Engineer: Which surface does this minibinder cover on acyl-homoserine-lactone synthase from Vibrio mangrovi? Here are the sequences.

Target: MIVSTARIQFWHEKEQWLYYAPFFQSERWDLRAHKGFKKYLNKSIKVHKDIKPNYESLISFENSLNNMILDKREICEVIRLTTCGASHKQLFILYLAQKKLTQLLARRNMSVAFIITEQAMEVSFYQSLGKDIFLLVGQCDLKDTGNITYKGISIIKKLDIQFSKLTYSDYKKKCFSQKDSEAIS

Starting binder: MIDEVVYEYDDAIVIVVVETENRDADNAKVEIFVYKDGVETEYDVSKATIYVRYDDDGNVVVRIEGLKLN

Analyst: It covers the target's N-terminal strand and a neighbouring helix. The binder's first strand pairs with that strand through backbone hydrogen bonds, while its sheet lies against the helix. All structures and binding effects here are computed, not measured.

Engineer: Each trial is compared with the best design so far, the parent. Does D3E bind less or more avidly?

Analyst: Equally avidly, by prediction. Binder D3, in the first strand, forms a salt bridge with target R7. Glutamate keeps it and adds some packing on R7, but the extra reach brings no evident benefit. The parent stays.

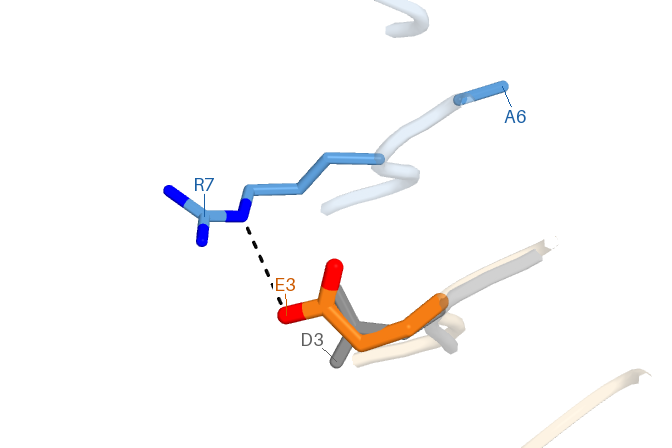
D3E beside target A6 and R7, with the old side chain gray, the new one orange and target residues blue. Each close-up shows one of several predicted models, with close polar atoms joined by dashes; the discussion ignores those that don't recur across predictions.

Engineer: Would N59Y bind better or worse than the parent?

Analyst: About the same in the model, so it is not kept. Binder N59, in the sixth strand, only grazes target R7, and tyrosine finds no lasting contact. The ring apparently has nothing to settle against.

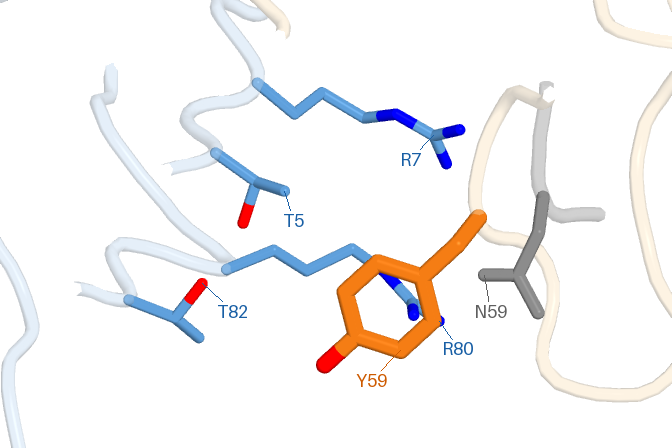
N59Y near target T5, R7, R80 and T82.

Engineer: Is F33E expected to increase affinity?

Analyst: No, a large decrease is expected. Binder F33, in the third strand, rests on K100 and L104 of the target helix. Glutamate still lies against K100 and gains a salt bridge to it, but loses L104. Lysine has a long hydrocarbon stem, and covering that patch with a ring probably matters more than pairing with its charge. F33 stays.

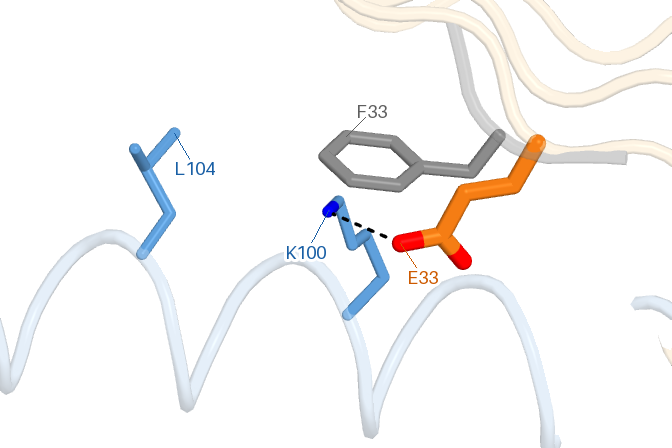
F33E with target K100 and L104.

Engineer: How would you describe the impact of D3Q?

Analyst: Negligible, the model predicts. Glutamine gives up the salt bridge to target R7 but packs against it. Together with D3E, this suggests that binder position 3 does not need its charge. The parent is unchanged.

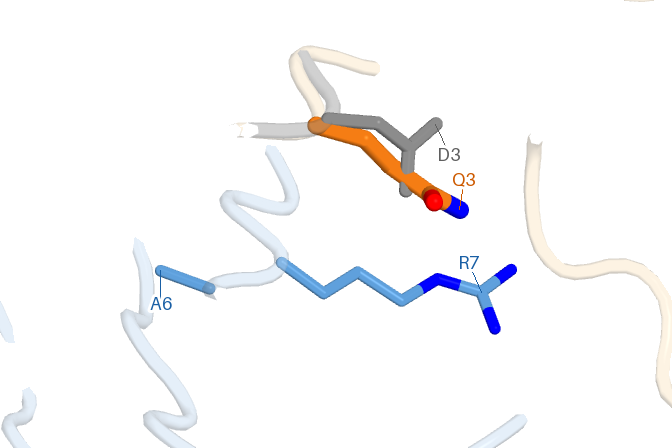
D3Q beside target A6 and R7.

Engineer: Does Y54F bind less or more avidly?

Analyst: It is predicted to bind equally, and is set aside. Either ring at this fifth-strand position just brushes target R7, so the hydroxyl seems to add little.

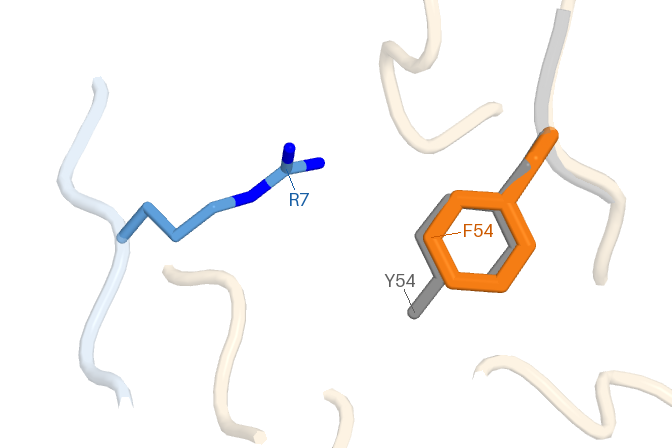
Y54F near target R7.

Engineer: Would M1W, E8W, F33Q and Y35V together bind better or worse?

Analyst: Much worse, by prediction, and all are dropped. At the start of the binder's first strand, W1 still packs on target R7 but loses a backbone hydrogen bond to E13. At its far end, W8 keeps the backbone pairing but trades contacts with target S87 and I93 for V3 and K89. In the third strand, V35 reaches target F92 as well as L96, while Q33 hardly meets K100 and leaves L104. Losing that ring fits the F33E result, though no single mutation can be blamed.

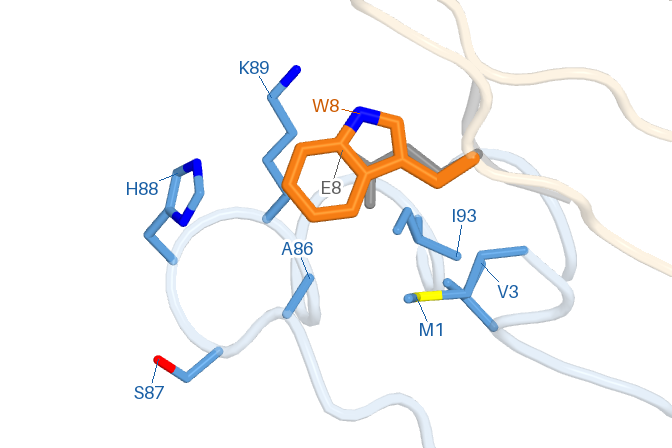
E8W among target V3, S87, K89 and I93.

Engineer: Is E31D expected to increase affinity?

Analyst: No change is expected. Binder E31, in the third strand, pairs with target R107, and the shorter aspartate makes no stable contact. That bridge also disappears with N59Y, D3Q and Y54F, so it looks dispensable. The parent stands.

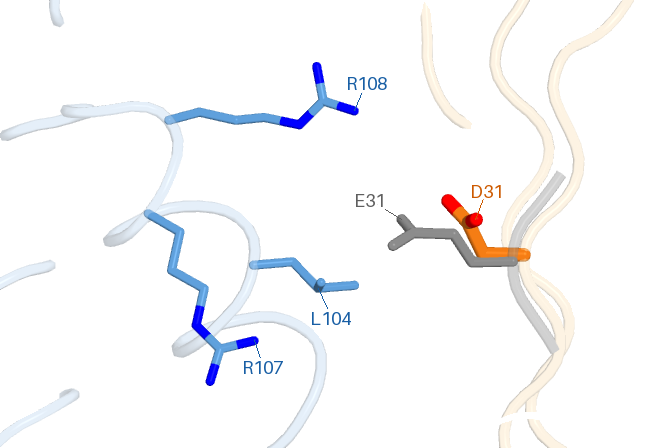
E31D near target L104, R107 and R108.

Engineer: What is the impact of E4L?

Analyst: Positive, according to the prediction. Binder E4, in the first strand, makes a salt bridge with target R80. Leucine gives that up, keeps the backbone pairing with target A6, and packs on K100 and L101 of the helix. Burying a nonpolar side chain between strand and helix is probably worth more than the ion pair. This becomes the parent.

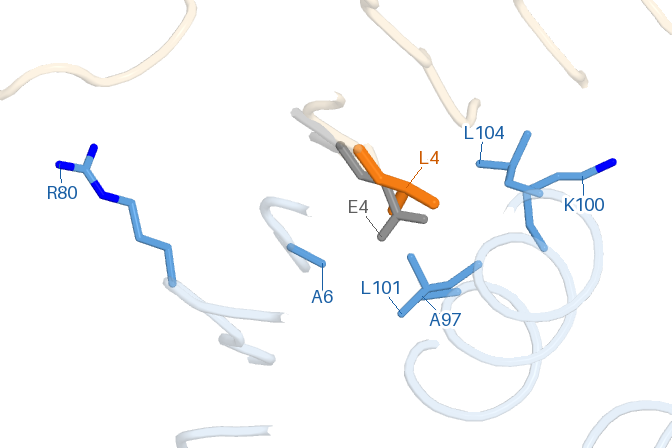
E4L among target A6, R80, K100 and L101.

Engineer: With M1W, V5G, E19I and F33V, does it bind less or more avidly?

Analyst: Far less avidly in the model. Binder W1 packs on target R7 and Q9 but loses the hydrogen bond to E13. G5 has no side chain to rest on target I2, and glycine tends to loosen strands. I19, in the second strand, forfeits a salt bridge with target R108, and V33 scarcely reaches K100. Any of these could contribute, and none is kept.

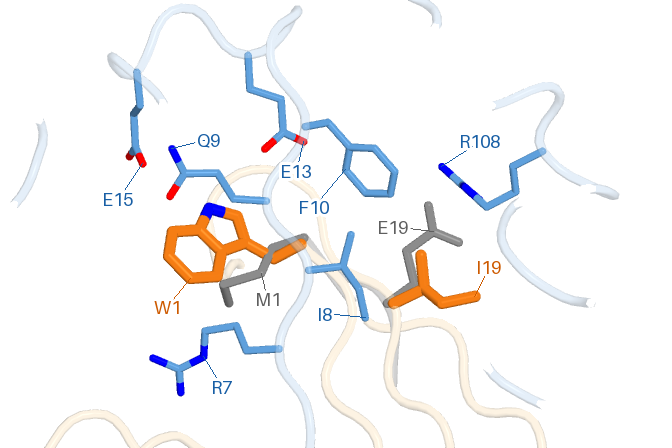
M1W and E19I with target R7, Q9, E13 and R108.

Engineer: Would G58Y bind better or worse?

Analyst: Neither, by prediction. In this parent, binder G58 in the sixth strand hydrogen-bonds to target R7 and R80 through its backbone. Tyrosine does the same and its ring adds no contact, which may explain the tie. Glycine stays.

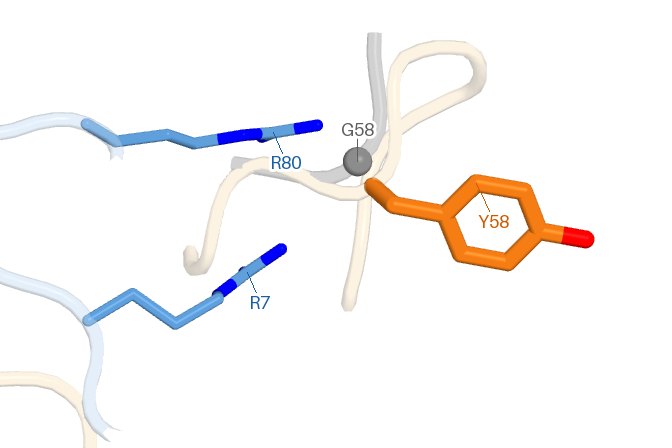
G58Y beside target R7 and R80.

Engineer: Is M1P expected to increase affinity?

Analyst: No, it is expected to stay level. Proline replaces the packing on target R7 and the hydrogen bond to E13 with glancing contacts nearby. The binder's first residue seems to carry little, and the parent remains.

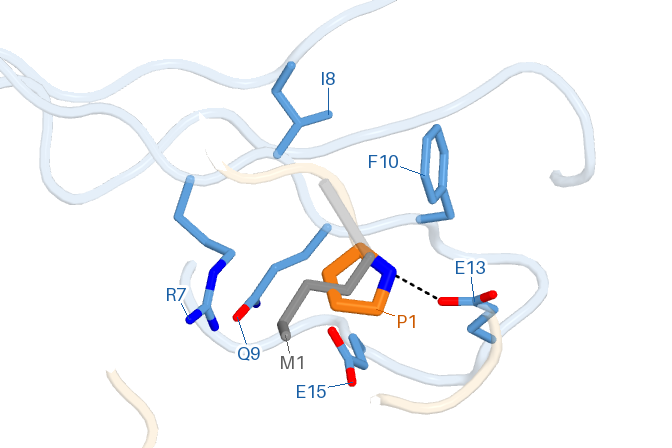
M1P near target R7, F10, E13 and E15.

Engineer: How would you describe the impact of L4A, I13V, E40K and Y54D?

Analyst: Strongly negative, the model predicts. Binder A4 keeps its backbone pairing but no longer reaches target K100 or L101. In the fourth strand, K40 turns a salt bridge with target K100 into a meeting of like charges. V13, in the second strand, still packs on target L96, and D54 remains marginal. Lost packing and repulsion are plausible causes, but this trial cannot separate them. The set is discarded.

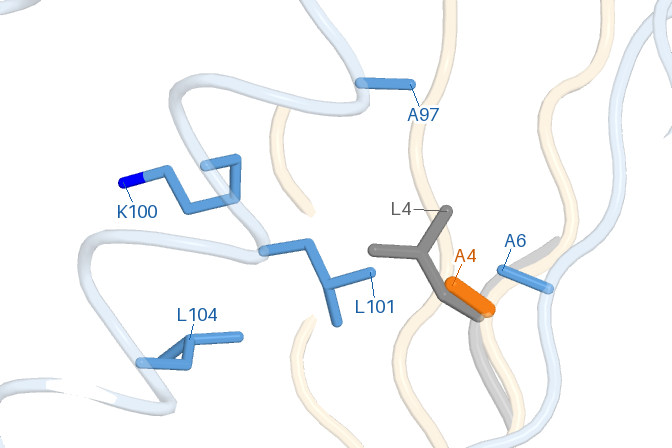
L4A with target A6, A97, K100 and L101.

Engineer: With I2T, E8W, F33L and E40R, does it bind less or more avidly?

Analyst: Much less avidly, by prediction. Binder I2, in the first strand, packs on target I8, F10 and R108, whereas the smaller, polar threonine holds only I8. W8 loses the salt bridge this parent makes with target K89, lying against S87 and H88 instead. L33 still packs on target K100, but R40 loses the bridge to it. The cost may be shared, and the parent stays.

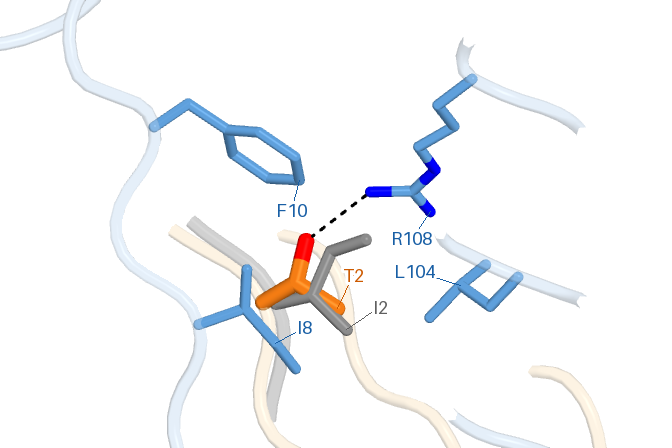
I2T with target I8, F10, L104 and R108.

Engineer: Would V6H, E31Y, Y35K and V60W bind better or worse?

Analyst: Far worse in the prediction, so they are dropped. Binder V6, in the first strand, packs on target V3, S4 and A97. Histidine keeps the backbone bonds but loses the packing on V3. K35 keeps target L96 but loses F92, Y31 gives up the bridge to R107, and W60 in the sixth strand stays peripheral. Putting polar groups against nonpolar surface at 6 and 35 may be responsible, though neither is tested alone.

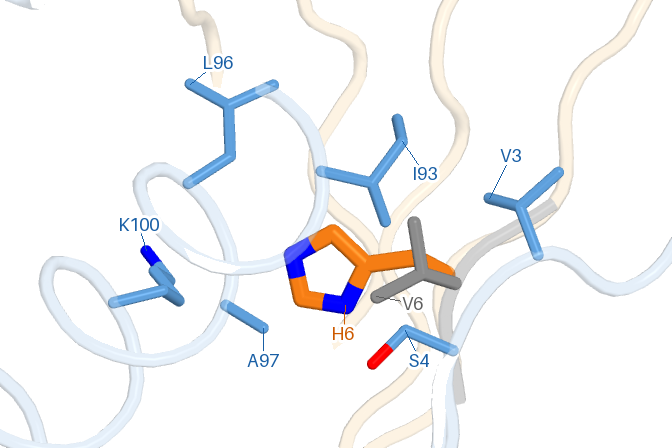
V6H among target V3, S4, I93 and A97.

Engineer: Are M1P, V6I, Y7F and F33Y together expected to increase affinity?

Analyst: Yes, an increase is expected, and all four are carried forward. Binder P1 packs on target R7 without the hydrogen bond to E13. I6 keeps valine's partners, F7 in the first strand still rests on target I2, and Y33 keeps a ring on K100. Elsewhere, binder L4 gains target A97 and binder I13 gains I93. A snugger fit is possible, but the contacts do not clearly explain the gain. M1P alone is neutral, and the others are not isolated.

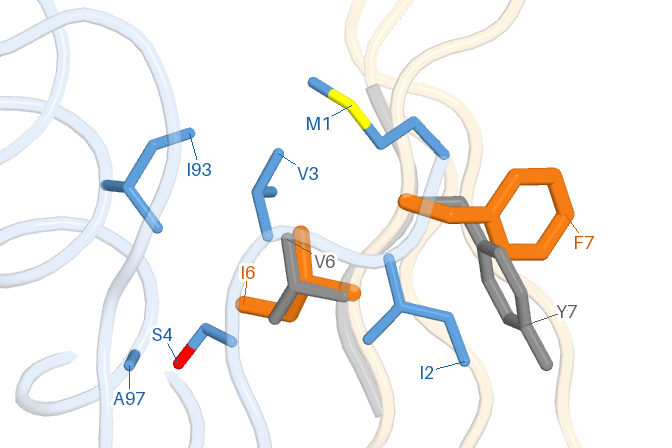
V6I and Y7F with target I2, V3, S4 and A97.

Engineer: Which design comes out best overall?

Analyst: That one, combining E4L with M1P, V6I, Y7F and F33Y. It is predicted to bind better than the start, with a confidently modelled interface.

Final binder: PIDLVIFEYDDAIVIVVVETENRDADNAKVEIYVYKDGVETEYDVSKATIYVRYDDDGNVVVRIEGLKLN

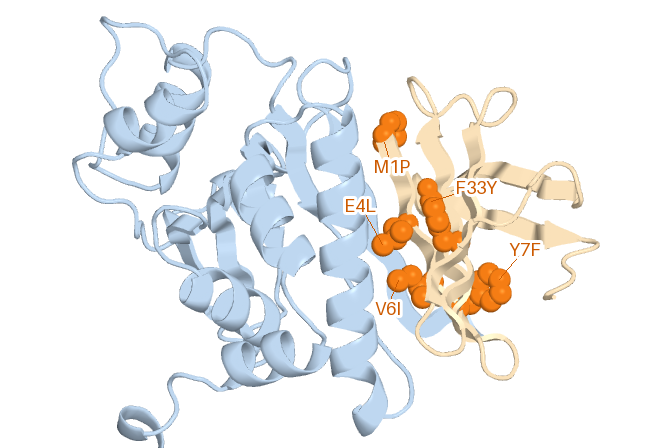
The final complex, with the target pale blue, the binder pale orange and side chains that differ from the start as orange spheres.

Engineer: What does this target want from a binder?

Analyst: The predictions favor a strand paired with the target's N-terminal strand, backed by nonpolar packing on the helix. The clearest preferences are leucine at binder position 4, reaching target L101, and an aromatic ring at 33, over K100.

Combined mutations suggest, less firmly, branched nonpolar residues at binder positions 2 and 6, a ring at 35 against target F92 and L96, and an acid at 40 facing K100. Binder positions 1, 3, 31, 54, 58 and 59 tolerate the single changes tried, without gain.

The predictions argue against trading the ring at 33 for an acid, even when it gains a salt bridge. More tentatively, they discourage shrinking the nonpolar anchors or placing positive charge beside target K100.